Biochemist: The target is a putative pterin-4-alpha-carbinolamine dehydratase from Pseudomonadota, and the binder is a nanobody.

Target sequence: MVDTSAEDTIAPPLTLRHCRPRAREAALSAEMIAVLLEELPEWRVEGGVLTRLFAFGDYRETIAFVNASAWISQREDHHPELHVGYNRCQVQYVTHEVGGLSENDFICAAMLDALLARG

Starting nanobody: EVQLVESGGGLVQPGGSLRLSCAASGFTFRIAVTAWFRQAPGKEREGVSGILANVGITYYADSVKGRFTISSDNAKNTVYLQMNSLRPEDTAVYYCARQGYVFFLTLATEYYDYWGKGTLVTVSS

Predicted complex (target, then binder):
């Protein structure tokens, strides 16, 4: 987004947006990815995939996170790949229909961060 | 020690409203699936509404859809049930419950590990 209008500078937080089908859209540019990553300091892009490793105290907490995340994925109809270990879960987002990353990946990443937000 | 404490029950006329509160304390794991259940005299305990905190995912029993609203205030560790358009059949002890391990958002009682002591709601003219 390079539009300087006030509307573009006050876009709603990622957690207040919702995923939508992205068929026939272009993947996000590197510039836009860099901007969105500023909102997600614990996430990184590795090999074209938006990635975060979540760490927990034990397997029960890890599985609880996985189960809670599934409700977000189902609501948004946008699904990550999950790699689940004893006390960790690596989450990977990509939007295959655009051949890269889309806003959907960042929206869902922000929602996963919100699951663990402190009050 | 973990606790769930309900409040806000009372006597109300049909068509009236009440707001129940469930204050949680002592929980260290931040992901919370909390639900309200109710038990009328002579009946089984039944699910009313549930919420996955912080992300606003909610679920309602068909009998209360459109009349009851569940919400949460993460800063206060409190879940609310706003009950509007109350009917005599809503009379029950209302319980707050929380899953120890989040399996999925459900109103099946066996998935809830922690329970409050309940608050009585009476809807009567």
């Amino acid at each position: 987004m390079v539009d300087t209008s006030a509307e573009d500078t006050i876009a709603p937080p990622l957690t207040l947006r919702h995923c939508r089908p992205r068929a026939r859209e272009a993947a996000l540019s590197a510039e836009m990815i860099a901007v969105l990553l500023e909102e997600l300091p614990e996430w990184r892009v590795e090999g074209g995939v938006l990635t975060r490793l979540f760490a927990f105290g034990d397997y029960r907490e890890t599985i609880a996170f996985v189960n809670a995340s599934a409700w977000i994925s189902q609501r948004e109809d946008h699904h990550p790949e999950l790699h689940v270990g004893y006390n960790r879960c690596q989450v990977q987002y990509v939007t295959h229909e655009v051949g890269g990353l889309s806003e959907n990946d960042f929206i869902c990443a922000a929602m996963l961060d919100a699951l663990l937000a402190r009050g | 020690e973990v606790q769930l404490v309900e409040s806000g029950g009372g006597l109300v006329q049909p068509g009236g409203s009440l707001r129940l509160s469930c204050a949680a304390s002592g929980f260290t794991f931040r992901i919370a699936v909390t639900a309200w259940f109710r038990q009328a005299p002579g009946k089984e305990r039944e699910g009313v509404s549930g919420i996955l905190a912080n992300v606003g995912i909610t679920y309602y029993a068909d009998s209360v859809k459109g009349r009851f609203t569940i919400s949460s205030d993460n800063a206060k560790n409190t879940v609310y049930l706003q009950m509007n358009s109350l009917r005599p059949e809503d009379t029950a002890v209302y319980y707050c419950a929380r899953q120890g391990y989040v399996f999925f958002l459900t109103l099946a009682t066996e998935y809830y590990d922690y329970w409050g002591k309940g608050t009585l709601v009476t809807v009567s003219s």

How does this design sit on the target?

Structural biologist: The structures and binding changes here are all computed predictions, not measurements. Numbering is sequential along each chain, with no antibody scheme.

The nanobody covers a largely helical, hydrophobic surface. In CDR1, F29 rests against target F56, E61 and A64, and I31 against target F65, A68, L115 and L116. CDR2 adds nonpolar contacts through L52, V55 and I57, while its N54 hydrogen-bonds to the target's backbone. CDR3 stretches from target R60 to W71.

Biochemist: What does R30K+V55D do?

Structural biologist: It is expected to hurt, so the starting design remains the current lead. There, binder R30 lies against target R118, and binder V55 against target A114 and L115. The variant has no reliable placement. Putting aspartate's charge on that nonpolar patch is plausibly costly, though the lysine could also contribute.

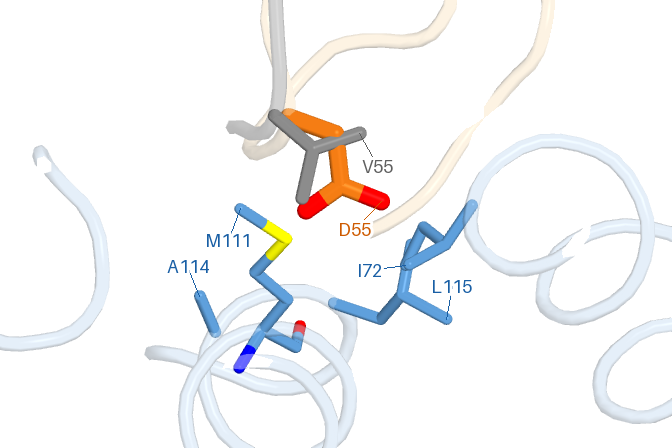
V55D, overlaid on the earlier pose, with the old side chain gray, the new one orange, and target I72, M111, A114 and L115 blue. In every panel, a dashed line is a polar contact in that particular model; the discussion ignores those that don't recur across predictions.

Biochemist: And L52F+N54D, both in CDR2?

Structural biologist: That pair is also expected to hurt. Binder L52 contacts target A68 and L115, and binder N54 bonds to the backbone of target A114 and A117. Where the variant sits is uncertain. Phenylalanine may be too bulky, and aspartate cannot donate hydrogen bonds as asparagine does, so either could be responsible.

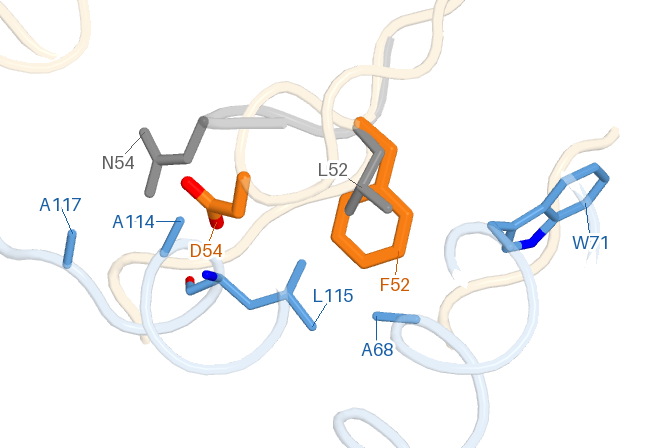
L52F+N54D, overlaid on the earlier pose, near target A68, W71, A114, L115 and A117.

Biochemist: How about L52E+I57M?

Structural biologist: The expected effect is to hurt binding. Binder I57 normally lies against target W71, I72 and R75, but the new contacts cannot be assigned with confidence. Glutamate would bring charge into leucine's hydrophobic surroundings, and flexible methionine might fit less snugly than isoleucine.

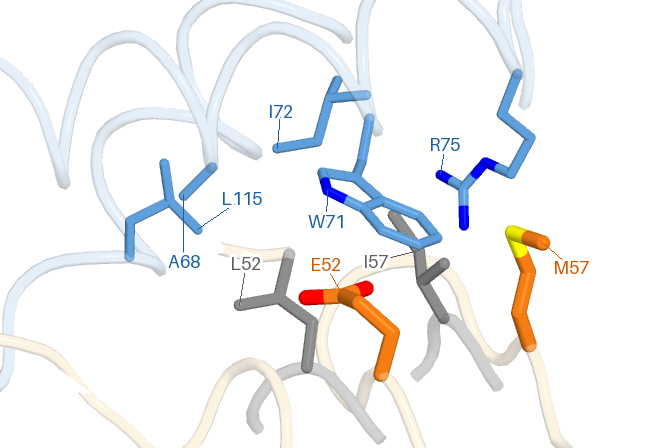
L52E+I57M with target A68, W71, I72, R75 and L115.

Biochemist: What happens with G56D+F104A+L105M?

Structural biologist: This variant is expected to help and becomes the current lead. In CDR2, G56 only grazed target R75, whereas D56 hydrogen-bonds to it through its own backbone; a negative charge may also suit the arginine. In CDR3, A104 gives up most of phenylalanine's contact with target W71, while M105 keeps the contact leucine had with that ring. No single substitution can take the credit.

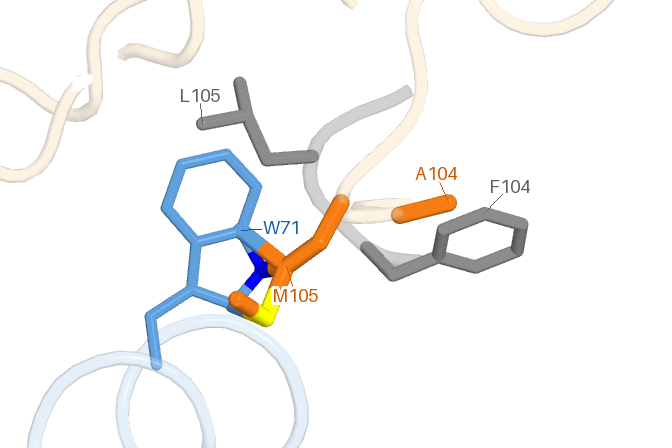
F104A+L105M beside target W71.

Biochemist: From there, what about I51V+L52F+F103Y?

Structural biologist: It is expected to hurt badly. Binder I51 had no consistent target contact and F103 merely brushed target N67, leaving L52 as the only firmly engaged residue changed. The variant has no dependable pose. Both variants containing L52F fare poorly, which suggests crowding, but neither isolates it.

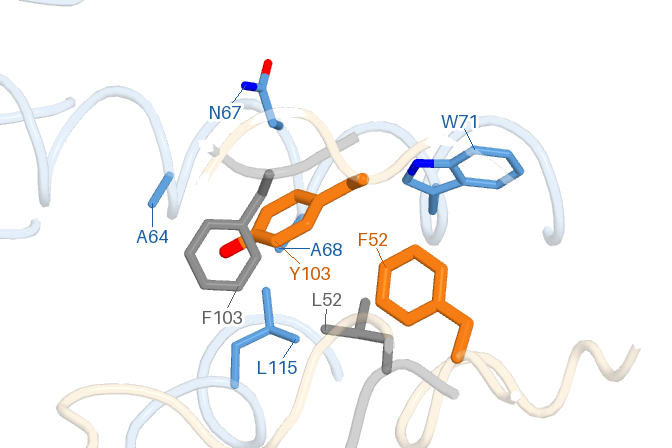
L52F+F103Y with target A64, N67, A68, W71 and L115.

Biochemist: And F29S+F103T?

Structural biologist: These are expected to help, and both carry forward. Binder F29 was resting on target E61 and A64, while serine makes no lasting contact. Meanwhile, binder T103 gains a backbone hydrogen bond to target N67. Shedding two aromatic rings may let the loops settle better, and the contacts at binder position 29 appear dispensable.

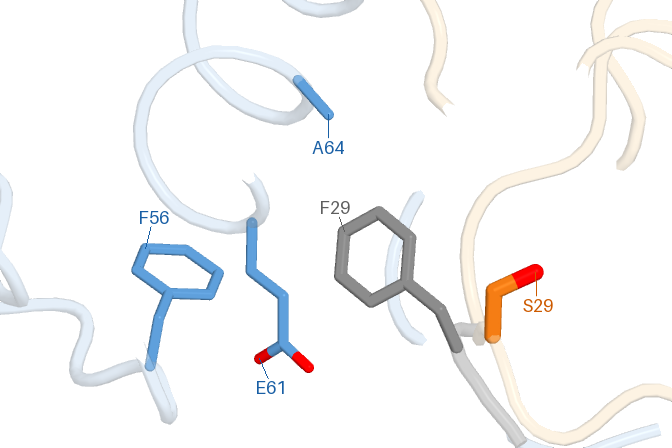
F29S near target F56, E61 and A64.

Biochemist: What does G100A+V102A+A104G do in CDR3?

Structural biologist: It is expected to make little difference, so the current lead stays. Binder residue 102 trades contact with target A64 and A68 for W71, keeping its backbone bond to target N67. Binder position 100 still has no steady contact, and 104 still skims target W71. The substitutions could each be neutral, or could cancel.

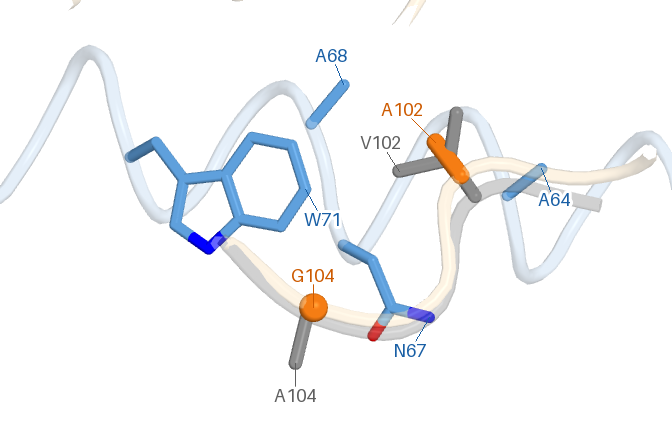
V102A+A104G with target A64, N67, A68 and W71.

Biochemist: How does V102L+T103G fare?

Structural biologist: That combination is expected to hurt. Binder L102 retains the backbone bond to target N67 but loses valine's fit against target A64 and A68, and binder G103 loses threonine's bond to N67. Binder I31 does pick up target A64. Leucine may be too large here, or glycine may loosen the loop.

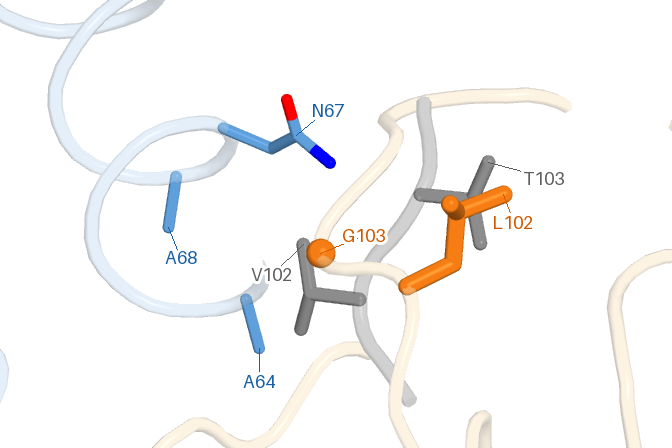
V102L+T103G beside target A64, N67 and A68.

Biochemist: What about N54T+D56G+A104F?

Structural biologist: Together they are expected to hurt. In the current lead, N54 bonds to the backbone of target A114, L115 and A117; threonine misses A117, perhaps because its reach is shorter. Neighbouring binder V55 loses its contact with target I72 and its bond to R75, although binder Y101 gains a bond to target R60. Binder positions 56 and 104 make only glancing contact before and after, so a disturbed CDR2 seems the likelier cause.

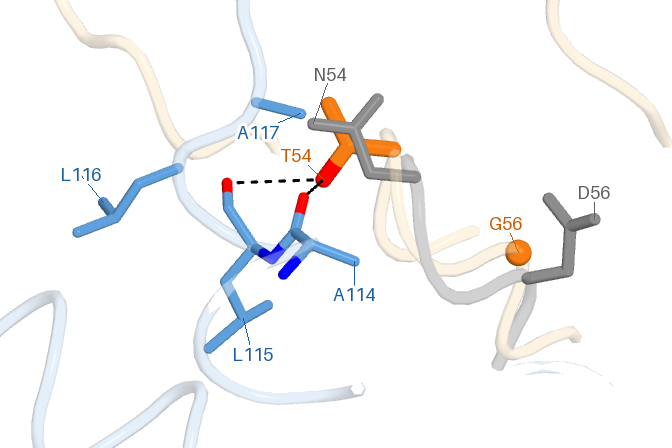
N54T+D56G with target A114, L115, L116 and A117.

Biochemist: And V102A alone?

Structural biologist: It is expected to help greatly, and this variant becomes the current lead. Alanine keeps the backbone bond to target N67 and exchanges target A64 and A68 for W71. Binder V33 and L52 now also meet that tryptophan, and binder Y101 reaches target E61. A smaller side chain probably lets the loops close around the ring. This suggests that G100A, A104G or both masked the benefit earlier.

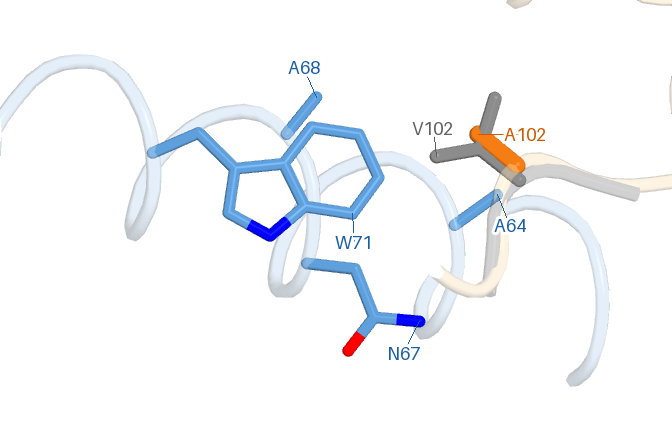
V102A among target A64, N67, A68 and W71.

Biochemist: What comes of I31V+A53F+I57W?

Structural biologist: This set is expected to hurt considerably. Shortening binder I31 keeps target F65 but loses L115 and L116, and binder W57 loses target I72. Binder F53 and R30 gain contacts with target A117, yet hydrogen bonds from binder N54, V55 and A102 to target A117, R75 and N67, respectively, disappear. The larger rings may prop the interface open while valine leaves a gap.

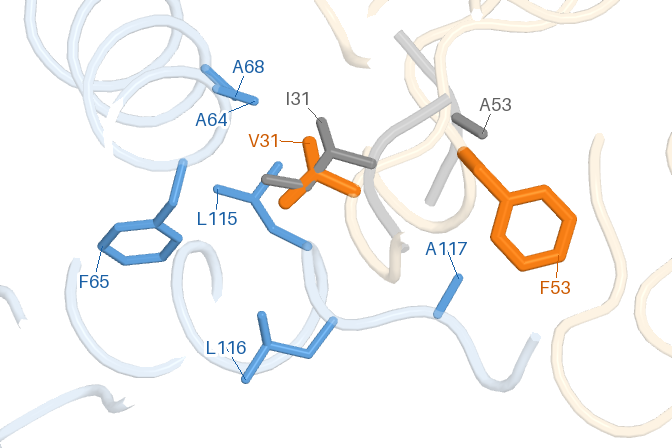
I31V+A53F with target F65, L115, L116 and A117.

Biochemist: What does Y101E do?

Structural biologist: On its own, it is expected to hurt severely. The CDR3 tyrosine lay against target R60 and E61, whereas glutamate hardly reaches target R60 and A64, forming no salt bridge. Binder V33 and L52 also lose target W71, and binder A102 loses its bond to target N67. The ring probably steadies the whole arrangement, and target D58 and E61 may repel another acid.

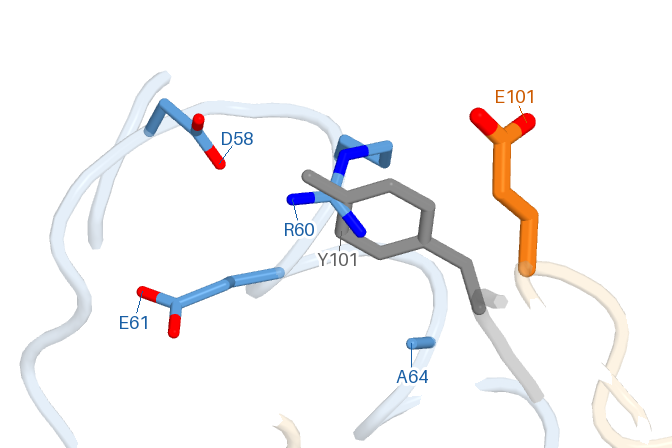
Y101E near target D58, R60, E61 and A64.

Biochemist: And A102V+A104G?

Structural biologist: These are expected to hurt a great deal. Valine returns to target A64 and A68, and binder residues 33, 52 and 102 all lose their packing with target W71. Binder position 104 remains marginal. Glycine may contribute, but this mirrors V102A, supporting the idea that extra bulk at 102 holds the loops off the tryptophan.

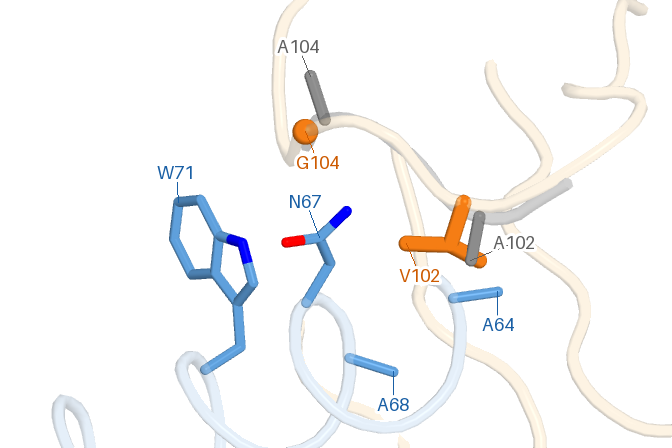
A102V+A104G with target A64, N67, A68 and W71.

Biochemist: How about T103L?

Structural biologist: Leucine there is expected to hurt. In the current lead, T103 touches target N67 and W71 only lightly, and leucine does the same, so the contacts do not explain the result.

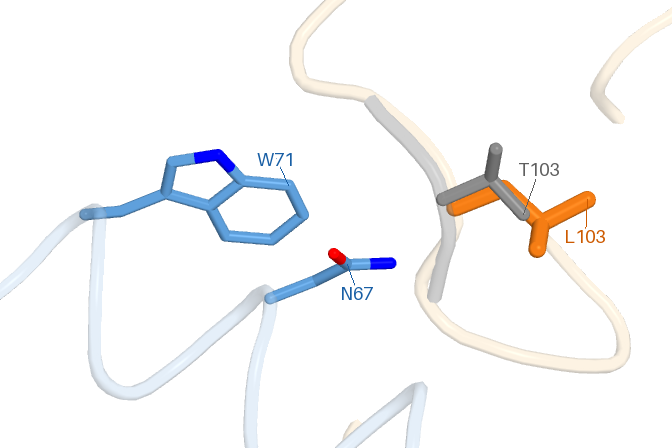
T103L beside target N67 and W71.

Biochemist: What about R30K+V33Y+I57F?

Structural biologist: The variant is expected to hurt binding substantially. In the current lead, R30 bonds to the backbone of target A55 and lies against target L116 and R118, despite the latter's like charge. Binder V33 and I57 both touch target W71. The variant cannot be placed reliably; two added rings could crowd the tryptophan, and lysine may not reproduce arginine's contacts.

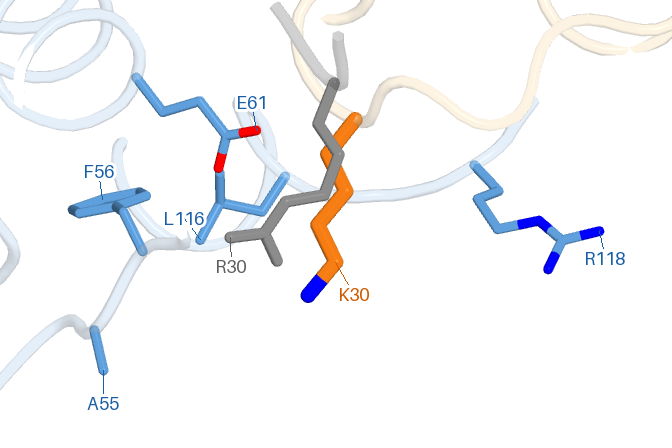
R30K with target A55, F56, E61, L116 and R118.

Biochemist: Which design comes out best overall?

Structural biologist: The one carrying F29S+G56D+V102A+F103T+F104A+L105M. Together these are expected to help greatly relative to the start, and the interface is predicted with confidence.

Final nanobody: EVQLVESGGGLVQPGGSLRLSCAASGFTSRIAVTAWFRQAPGKEREGVSGILANVDITYYADSVKGRFTISSDNAKNTVYLQMNSLRPEDTAVYYCARQGYATAMTLATEYYDYWGKGTLVTVSS

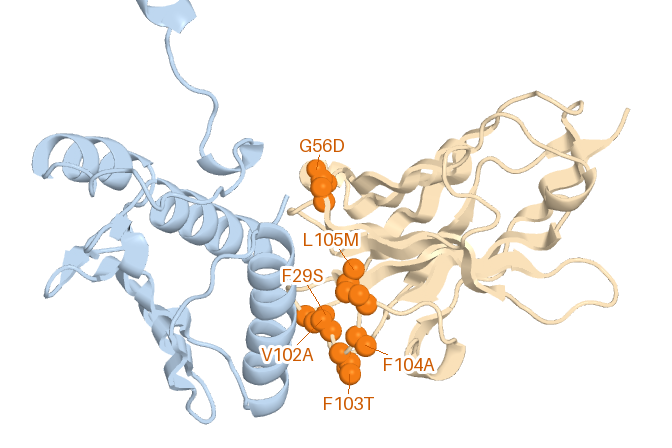
The final complex, with the target pale blue, the binder pale orange and side chains that differ from the start as orange spheres.

Biochemist: So what does this target want from a binder?

Structural biologist: The predictions favor moderately sized nonpolar side chains over its helices. Binder V33, L52, I57, A102 and M105 gather around target W71, while binder I31, L52 and V55 cover the patch around target L115. The clearest single-position evidence supports a small alanine at binder 102, tyrosine over glutamate at 101, and threonine over leucine at 103.

Around that core, they favor hydrogen bonds involving backbone: binder N54 and R30 to the target's main chain, and the main chain of binder V55 and D56 to target R75, and of A102 to target N67.

They disfavor extra bulk at binder 102 and an acid at 101. Acids at binder 52, 54 or 55, aromatic rings at 33, 52, 53 or 57, and shorter side chains at 31 or 54 also look best avoided, though those appear only alongside other substitutions.